# Nanobody substitutions against a PTS system EIIBC component

The target is the N-acetylmuramic acid-specific EIIBC component of the PTS system from Enterobacteriaceae.

Target sequence: MDKTAALASDILRGIGGEQNILRLENCMTRVRVEVQDDSQLDIPRLKALPGVSGYVKQGEQHQLIVGPGKAAQVVDAMRVQIAAGGVKPDDAMARTKIRGESEV

Starting nanobody (numbered sequentially along the chain): QVQLVESGGGLVQAGGSLRLSCTASGRTSSIYSMAWFRQAPGKEREFLATVFWSDDSTYYMDSVKGRFTISRDKGKNTVYLQMDSLKPEDTAVYYCTALSLDDGIRHYWGQGTQVTVSS

The two are predicted to dock like this:
Amino acid sequence: MDKTAALASDILRGIGGEQNILRLENCMTRVRVEVQDDSQLDIPRLKALPGVSGYVKQGEQHQLIVGPGKAAQVVDAMRVQIAAGGVKPDDAMARTKIRGESEV
Amino acid sequence: QVQLVESGGGLVQAGGSLRLSCTASGRTSSIYSMAWFRQAPGKEREFLATVFWSDDSTYYMDSVKGRFTISRDKGKNTVYLQMDSLKPEDTAVYYCTALSLDDGIRHYWGQGTQVTVSS
């Protein structure tokens, strides 16, 4: 079991899932995320995750401190999990017509 | 909106190689990564590989690691999937996808290209 993939999955759950993400990036030591709804963050759970040494909020950005060289790996794993979870529009059409988006 | 067009599919013998291409157009500045999926008849869609726009890093599922290579043309919004040592079980419709993070998460899909590997 890949520890980085497990941490990425746990962070995704703790920030309210991919649907809650507005921006996702990293610096050398921190996973940085902006979200649509702050109330969906489970900050105590995030701070308790193995590999997370701290949490800081700066403006609208939530930051998880994961240490040098780890932040990019974790964000990449999160991005992979988001990309892998994508639903082709034709498969989703009968289930969801959210926000009245153009279907053409 | 982002449009994706795949090409390069076809019929190939087992052990052979194919190179798929996918070109993105439209609002491409918001693209964060591009990826390949495939779907064989009667099976669920399978994620294969992705490349990230920021640093060209890649990730591969174990089922294709070492045989498939994802890459991009930095001068264009084009991603490639080089498929080597092809097997009959690689027969599927291959889809190019793009992930955008500009205004929340958006997933864009191409129409797919058929790859058929004969024994």
């Amino acid at each position: 079991m890949d520890k980085t993939a497990a941490l990425a999955s746990d962070i995704l759950r703790g920030i309210g899932g991919e649907q809650n993400i507005l921006r996702l990036e990293n610096c050398m030591t921190r996973v940085r995320v902006e979200v649509q709804d702050d109330s969906q963050l489970d900050i105590p759970r995030l701070k308790a995750l193995p590999g997370v040494s701290g949490y800081v909020k700066q403006g609208e950005q939530h930051q998880l401190i994961v240490g040098p060289g780890k932040a990019a790996q974790v964000v990449d794993a999160m991005r992979v999990q988001i990309a892998a979870g994508g639903v082709k529009p034709d498969d989703a059409m009968a289930r969801t017509k959210i926000r009245g988006e153009s279907e053409v | 909106q982002v449009q994706l067009v795949e090409s390069g599919g076809g019929l190939v013998q087992a052990g052979g190689s194919l190179r798929l291409s996918c070109t993105a157009s439209g609002r491409t500045s918001s693209i964060y990564s591009m990826a390949w999926f495939r779907q064989a008849p009667g099976k669920e869609r399978e994620f294969l590989a992705t490349v990230f726009w920021s640093d060209d890093s890649t990730y591969y599922m174990d089922s294709v690691k070492g045989r498939f290579t994802i890459s991009r043309d930095k001068g264009k919004n084009t991603v490639y999937l080089q498929m080597d040592s092809l097997k009959p079980e690689d027969t599927a419709v291959y889809y190019c996808t793009a992930l955008s993070l500009d205004d929340g998460i958006r997933h864009y899909w191409g129409q797919g290209t058929q790859v058929t590997v004969s024994s």

All structures and binding outcomes here are computed from models of the target–binder complex, not measured.

## 1. L99W

Binder residue L99, in CDR3, rests against target I82. The L99W variant is predicted to bind far worse than the parent sequence, meaning the best design so far, and is dropped. It yields no reliable binding pose, probably because the bulky indole does not fit beside I82.

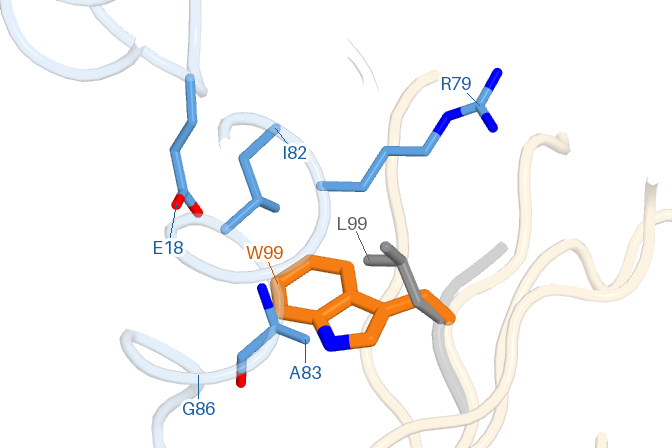
L99W overlaid on the parent's pose near target E18, R79, I82, A83 and G86, with the old side chain gray, the new one orange and target residues blue. Only one of the repeated predictions is pictured each time, with dashes for its possible hydrogen bonds; the description keeps to bonds found in a majority of the models.

## 2. F52A and L101K

In CDR2, F52 lies against target R79 and V80, while L101 in CDR3 grazes target L22. The binder with F52A and L101K should bind far less avidly than the parent sequence and is discarded. The model cannot place it with confidence. Losing the aromatic surface or putting a charge near a leucine could each be responsible.

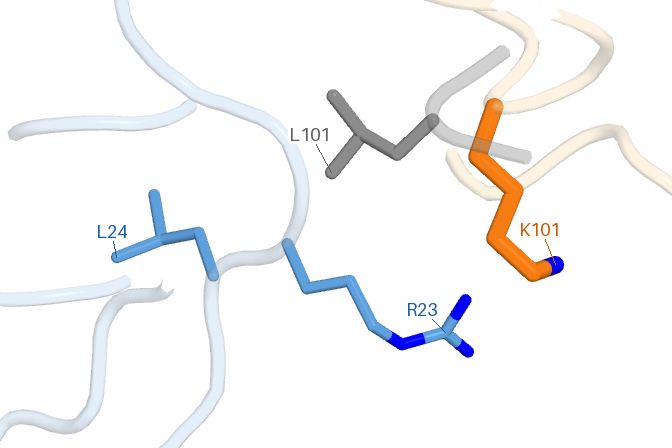
L101K overlaid on the parent's pose, with target R23 and L24.

## 3. L99V

This design shortens L99, the binder's contact with target I82. The L99V mutant is expected to bind more avidly than the parent sequence and replaces it. V99 only brushes target I82 and A83, so added contact does not explain the gain. Taken with L99W, the result suggests a tight space that suits a small side chain.

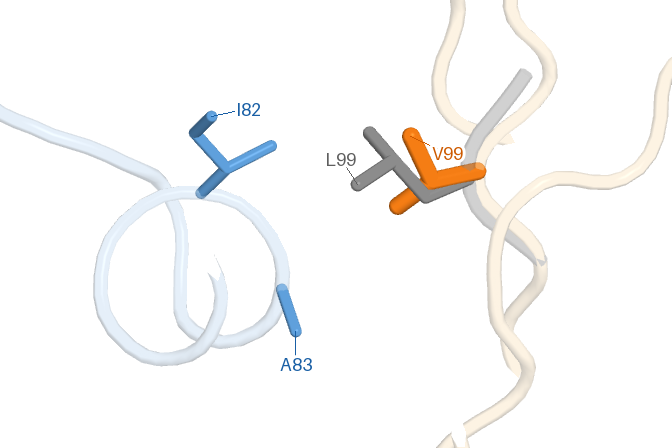
L99V with target I82 and A83, the old binder overlaid on the new pose.

## 4. I105L

I105 in CDR3 sits against target E18, I21 and I82. The prediction for the I105L variant is weaker binding, and the parent sequence stays. Leucine reaches the same residues, and binder H107 gains a hydrogen bond to the target I82 backbone, so the contacts do not account for the decline.

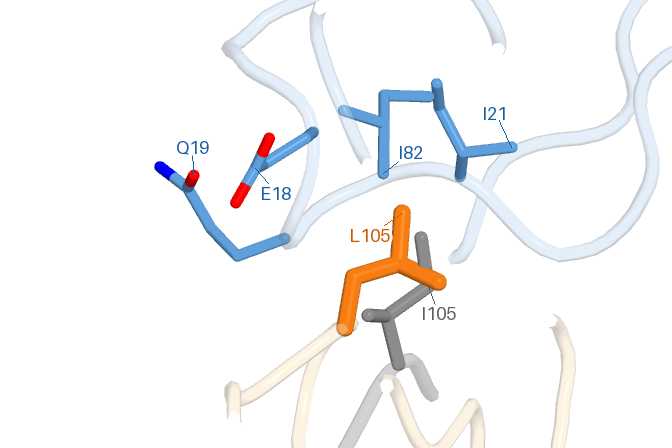
I105L with target E18, Q19, I21 and I82.

## 5. F52Y and Y59N

Both positions are in CDR2, where F52 covers target R79 and V80 and Y59 also meets V80. The binder with F52Y and Y59N is predicted to bind far less avidly than the parent sequence and is not kept. No dependable pose emerges. The added hydroxyl at 52 or the loss of the ring at 59 may disturb the nonpolar contact around V80.

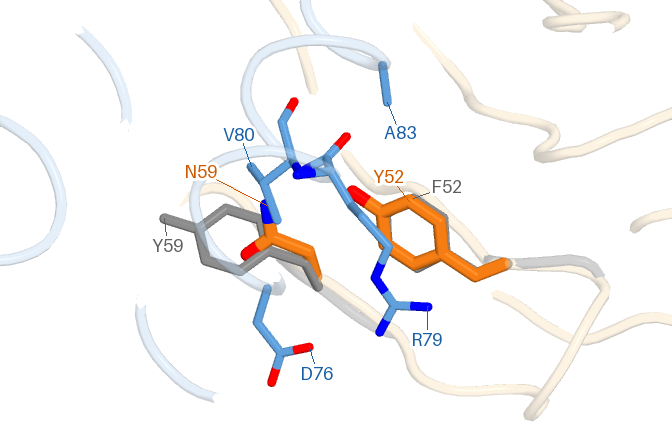
F52Y and Y59N overlaid on the parent's pose, with target D76, R79, V80 and A83.

## 6. L101T and I105L

In the current parent, L101 leans on target L22, and I105 on target E18, I21 and I82. The double mutant should bind about as well as the parent sequence, which is retained.

T101 makes only light contact with L22, while L105 keeps its neighbors and adds a main-chain hydrogen bond with I21. Binder V99 settles against I82, H107 bonds to the I82 backbone, and the D103 backbone bonds to target Q36. Because I105L alone is unfavorable in this parent, L101T appears to compensate, perhaps by letting CDR3 seat differently.

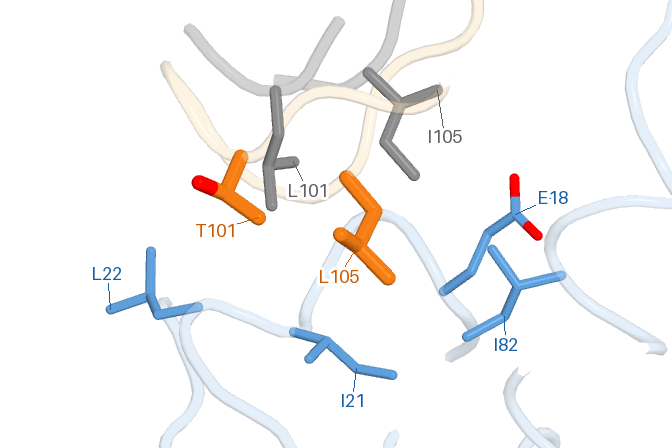
I105L and L101T with target E18, I21, L22 and I82.

## 7. Y32F and Y59R

Y32 in CDR1 lies along target R79, and Y59 in CDR2 touches target V80. The modelled outcome for the Y32F/Y59R variant is better binding, and both substitutions are carried forward.

F32 preserves the contact with R79. R59 still reaches V80 and adds a salt bridge to target D76, while the binder's D103 backbone gains a hydrogen bond to target Q36. The charge pair is a plausible source of the gain, although neither substitution is tested alone.

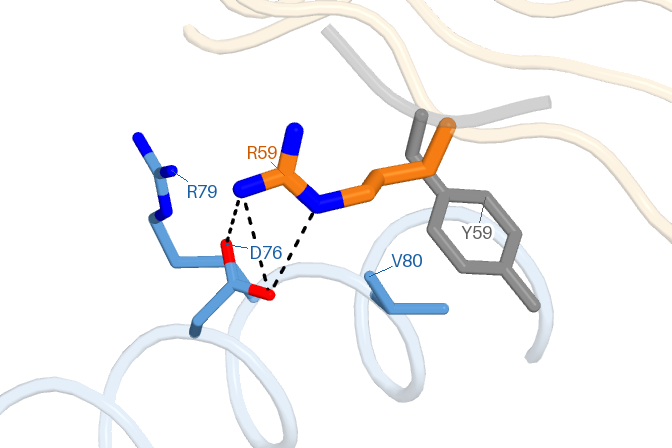
Y59R with target D76, R79 and V80.

## 8. D103G and I105L

Within CDR3, D103 hydrogen-bonds through its backbone to target Q36, and I105 contacts target E18 and I82. The binder with D103G and I105L is expected to bind more avidly than the parent sequence and becomes the new parent.

G103 only skims Q36, but L105 keeps both contacts and forms a main-chain hydrogen bond with target I21. Binder V99 also closes on I82. Glycine may give the loop the freedom to accommodate leucine, though the gain can be assigned only to the pair.

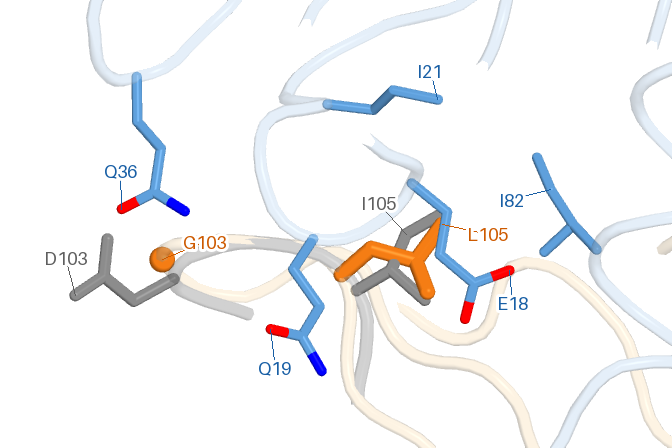
I105L and D103G with target E18, Q19, I21, Q36 and I82.

## 9. L101V

Binder L101 now sits at the edge of contact with target I21 and L22. The L101V mutant should bind more avidly than the parent sequence, and the substitution is kept. V101 fits against L22, and the backbone of binder G104 gains a hydrogen bond to target Q36. Like threonine, valine is short and β-branched, a shape that may help the loop approach the target.

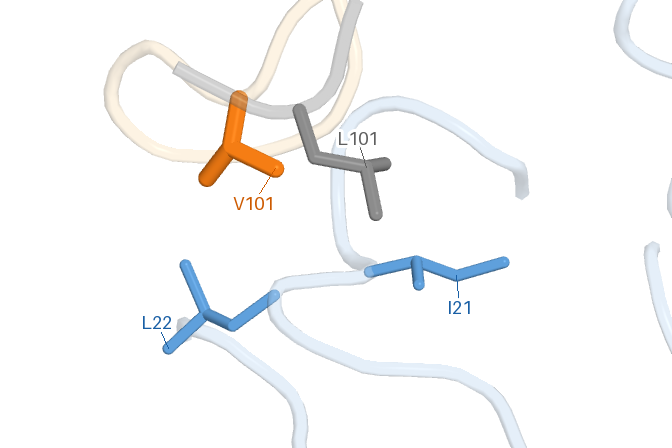
L101V with target I21 and L22.

## 10. R59D and R106L

R59 in CDR2 pairs with target D76 and touches V80, despite lying near the positive charge of target R79. R106 in CDR3 rests on target Q19 and hydrogen-bonds to its backbone. For the R59D/R106L variant, the prediction is weaker binding, so the parent sequence stands.

D59 retains only the V80 contact, and L106 has no stable partner. The backbone bond to target Q36 moves from binder G104 to G103. A new salt bridge between binder R45 and target D91 apparently cannot offset the lost arginine interactions, and an acid near D76 may add repulsion.

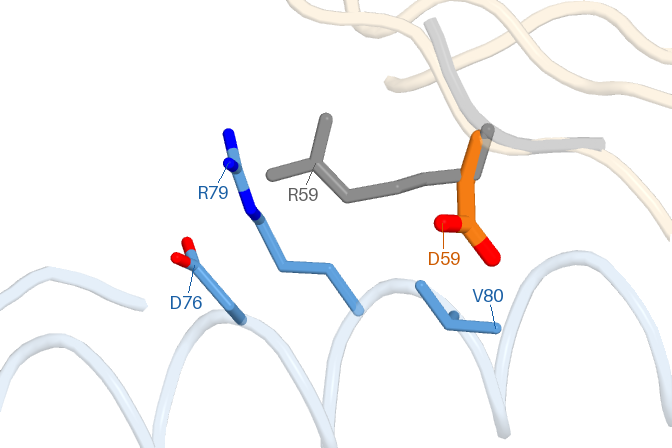
R59D with target D76, R79 and V80.

## 11. A35Y and G104N

A35 in CDR1 has no persistent contact with the target, whereas G104 in CDR3 bonds through its backbone to target Q36. The binder with A35Y and G104N is predicted to bind far less avidly than the parent sequence and is set aside. Its placement on the target is uncertain. Tyrosine may crowd the binder's own structure, or asparagine may hinder a loop shape that depends on glycine.

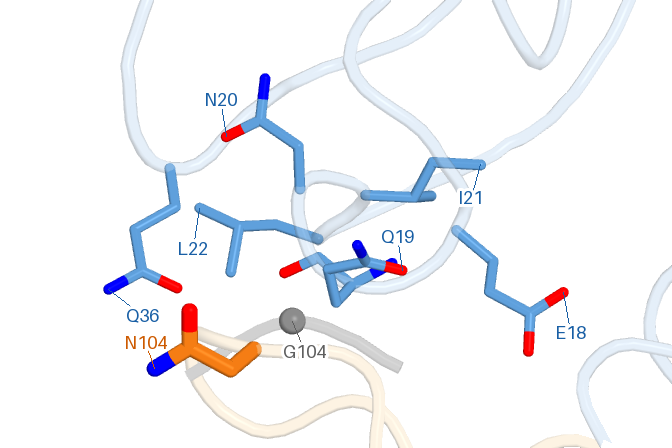
G104N overlaid on the parent's pose, with target E18 through L22 and Q36.

## 12. D55A and G104A

D55 in CDR2 forms a salt bridge with target R79, and G104 supplies the backbone bond to target Q36. This double mutant is expected to bind far less avidly than the parent sequence and is dropped.

The pose changes: A55 loses touch with the target, and A104 only grazes Q36, whose bond passes to binder G103. Binder S54 and S57 lose their hydrogen bonds to R79, and F32 leaves target I82. Removing the charge may unravel the network around R79, but the added methyl at 104 could also be responsible.

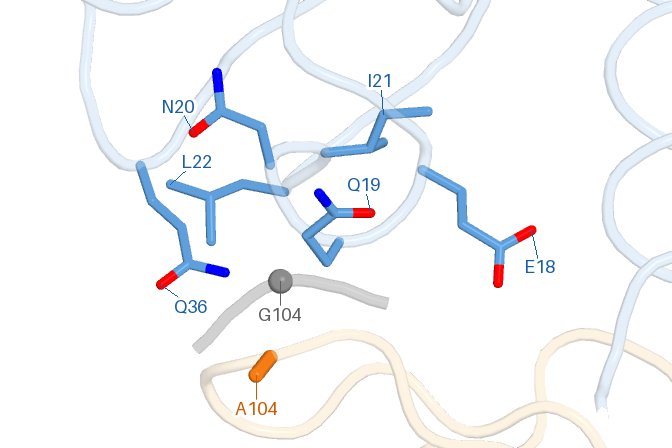
G104A with target E18 through L22 and Q36.

## 13. S57T and G103A

S57 in CDR2 hydrogen-bonds to target R79, while G103 in CDR3 lightly touches target Q19, L22 and Q36. Predicted binding for the S57T/G103A variant is about unchanged, and the parent sequence remains.

A103 keeps the same faint contacts, and T57 only brushes target D76 and R79. Binder S54 also loses its bond to R79, while binder R45 pairs with target D91 and H107 meets target A83. Either these changes balance or the serine bonds contribute little.

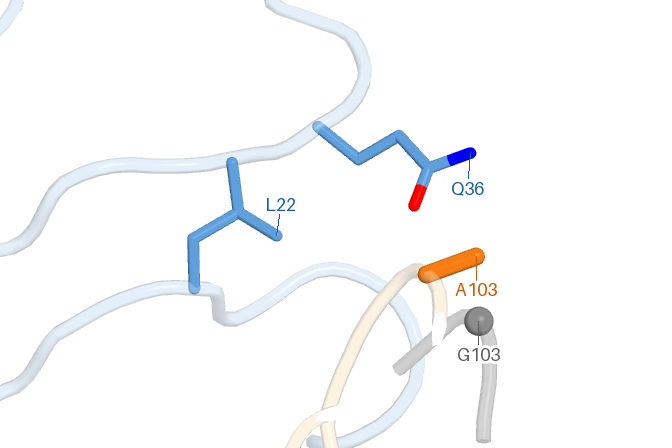
G103A with target L22 and Q36.

## 14. S54F and G104E

S54 in CDR2 hydrogen-bonds to target R79, and the G104 backbone to target Q36. The binder with S54F and G104E should bind far less avidly than the parent sequence and is discarded.

F54 lies against R79, but the D55 salt bridge and S57 hydrogen bond to that residue disappear. E104 only skims target L22 and Q36, and binder L105 loses its main-chain bond with target E18. Both loops are disturbed, plausibly by the added bulk, so neither substitution can be singled out.

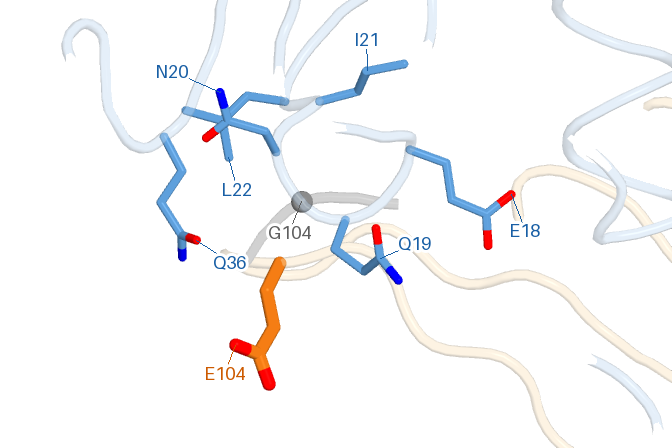
G104E with target E18 through L22 and Q36.

## 15. F32L

F32 in CDR1 spans target R79 and I82. The F32L mutant is predicted to bind far less avidly than the parent sequence and is not kept.

L32 makes no lasting contact. The hydrogen bonds from binder S57 to R79 and from L105 to target E18 are lost, and the Q36 bond moves from G104 to G103. Binder R45 gains a salt bridge to target D91, and H107 moves against I82, without rescuing the design. This single substitution suggests that position 32 needs the reach and flat face of an aromatic ring.

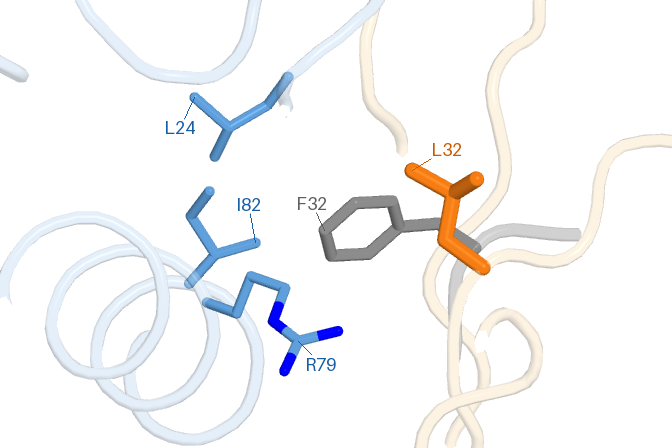
F32L with target L24, R79 and I82.

## 16. G104R and H107Y

In CDR3, the G104 backbone bonds to target Q36, and H107 hydrogen-bonds to target E18 and the I82 backbone. The G104R/H107Y variant is computed to bind far worse, leaving the parent sequence in place.

The binder shifts on the target. Y107 keeps the I82 bond and meets target G85 but gives up E18, and R104 scarcely reaches Q36. Binder V99 leaves I82, and L105 loses its main-chain bonds with E18 and I21. The larger side chains probably push CDR3 out of position, though their effects cannot be separated.

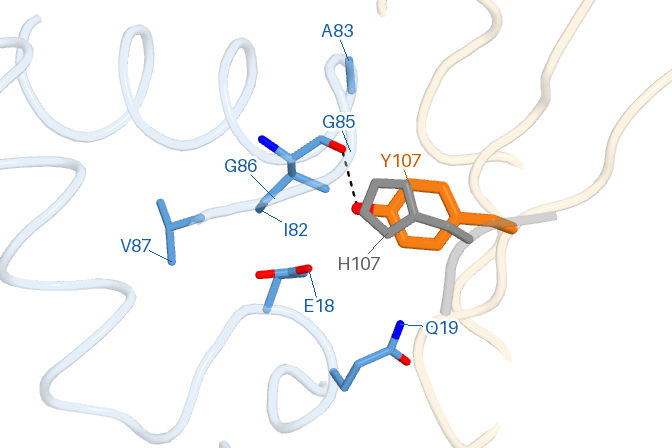
H107Y with target E18, Q19, I82, A83, G85, G86 and V87.

## 17. S33A and S57A

S33 in CDR1 grazes target A83, and S57 in CDR2 hydrogen-bonds to target R79. The binder with S33A and S57A should bind about as avidly as the parent sequence, which is retained. A33 has no steady partner, A57 only brushes R79, and binder S54 again loses its bond to R79. As in design 13, these serine bonds appear dispensable.

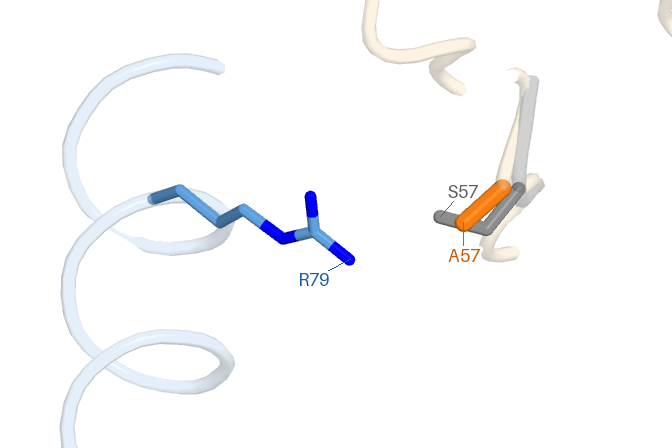
S57A with target R79.

## The best design and what the target favors

The best overall is design 9, which carries Y32F, Y59R, L99V, L101V, D103G and I105L. It is predicted to bind far better than the starting nanobody, with a confidently modelled interface.

Final sequence: QVQLVESGGGLVQAGGSLRLSCTASGRTSSIFSMAWFRQAPGKEREFLATVFWSDDSTRYMDSVKGRFTISRDKGKNTVYLQMDSLKPEDTAVYYCTAVSVDGGLRHYWGQGTQVTVSS

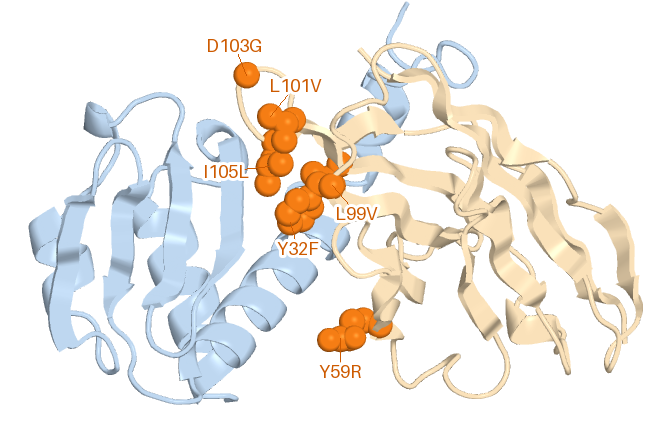
The whole final complex, with the target pale blue, the binder pale orange and side chains that differ from the start as orange spheres.

Along the target helix from D76 to A84, the predictions favor aromatic rings supported by complementary charges. Binder F32 covers target R79 and I82, F52 covers R79, V80 and A83, and framework F37 and F47 meet A84. An acid at binder position 55 pairs with R79, and an arginine at 59 pairs with D76. The evidence is clearest for the ring at 32, since positions 52, 55 and 59 change only in paired substitutions. The serine hydrogen bonds to R79 seem to matter less.

In CDR3, the predictions favor compact nonpolar side chains and a close backbone approach, with V99 against target I82 and V101 against target L22. Leucine at 105 forms main-chain bonds with target E18 and I21, but its value depends on the surrounding loop. R106 engages target Q19, and H107 links E18 to the I82 backbone.

The predictions argue against bulk at binder position 99, replacing the ring at 32 with leucine, and removing the charged partners of target D76 and R79. They also favor keeping G104 beside target Q36: every design that replaces it is predicted to bind far worse, although each carries a second substitution.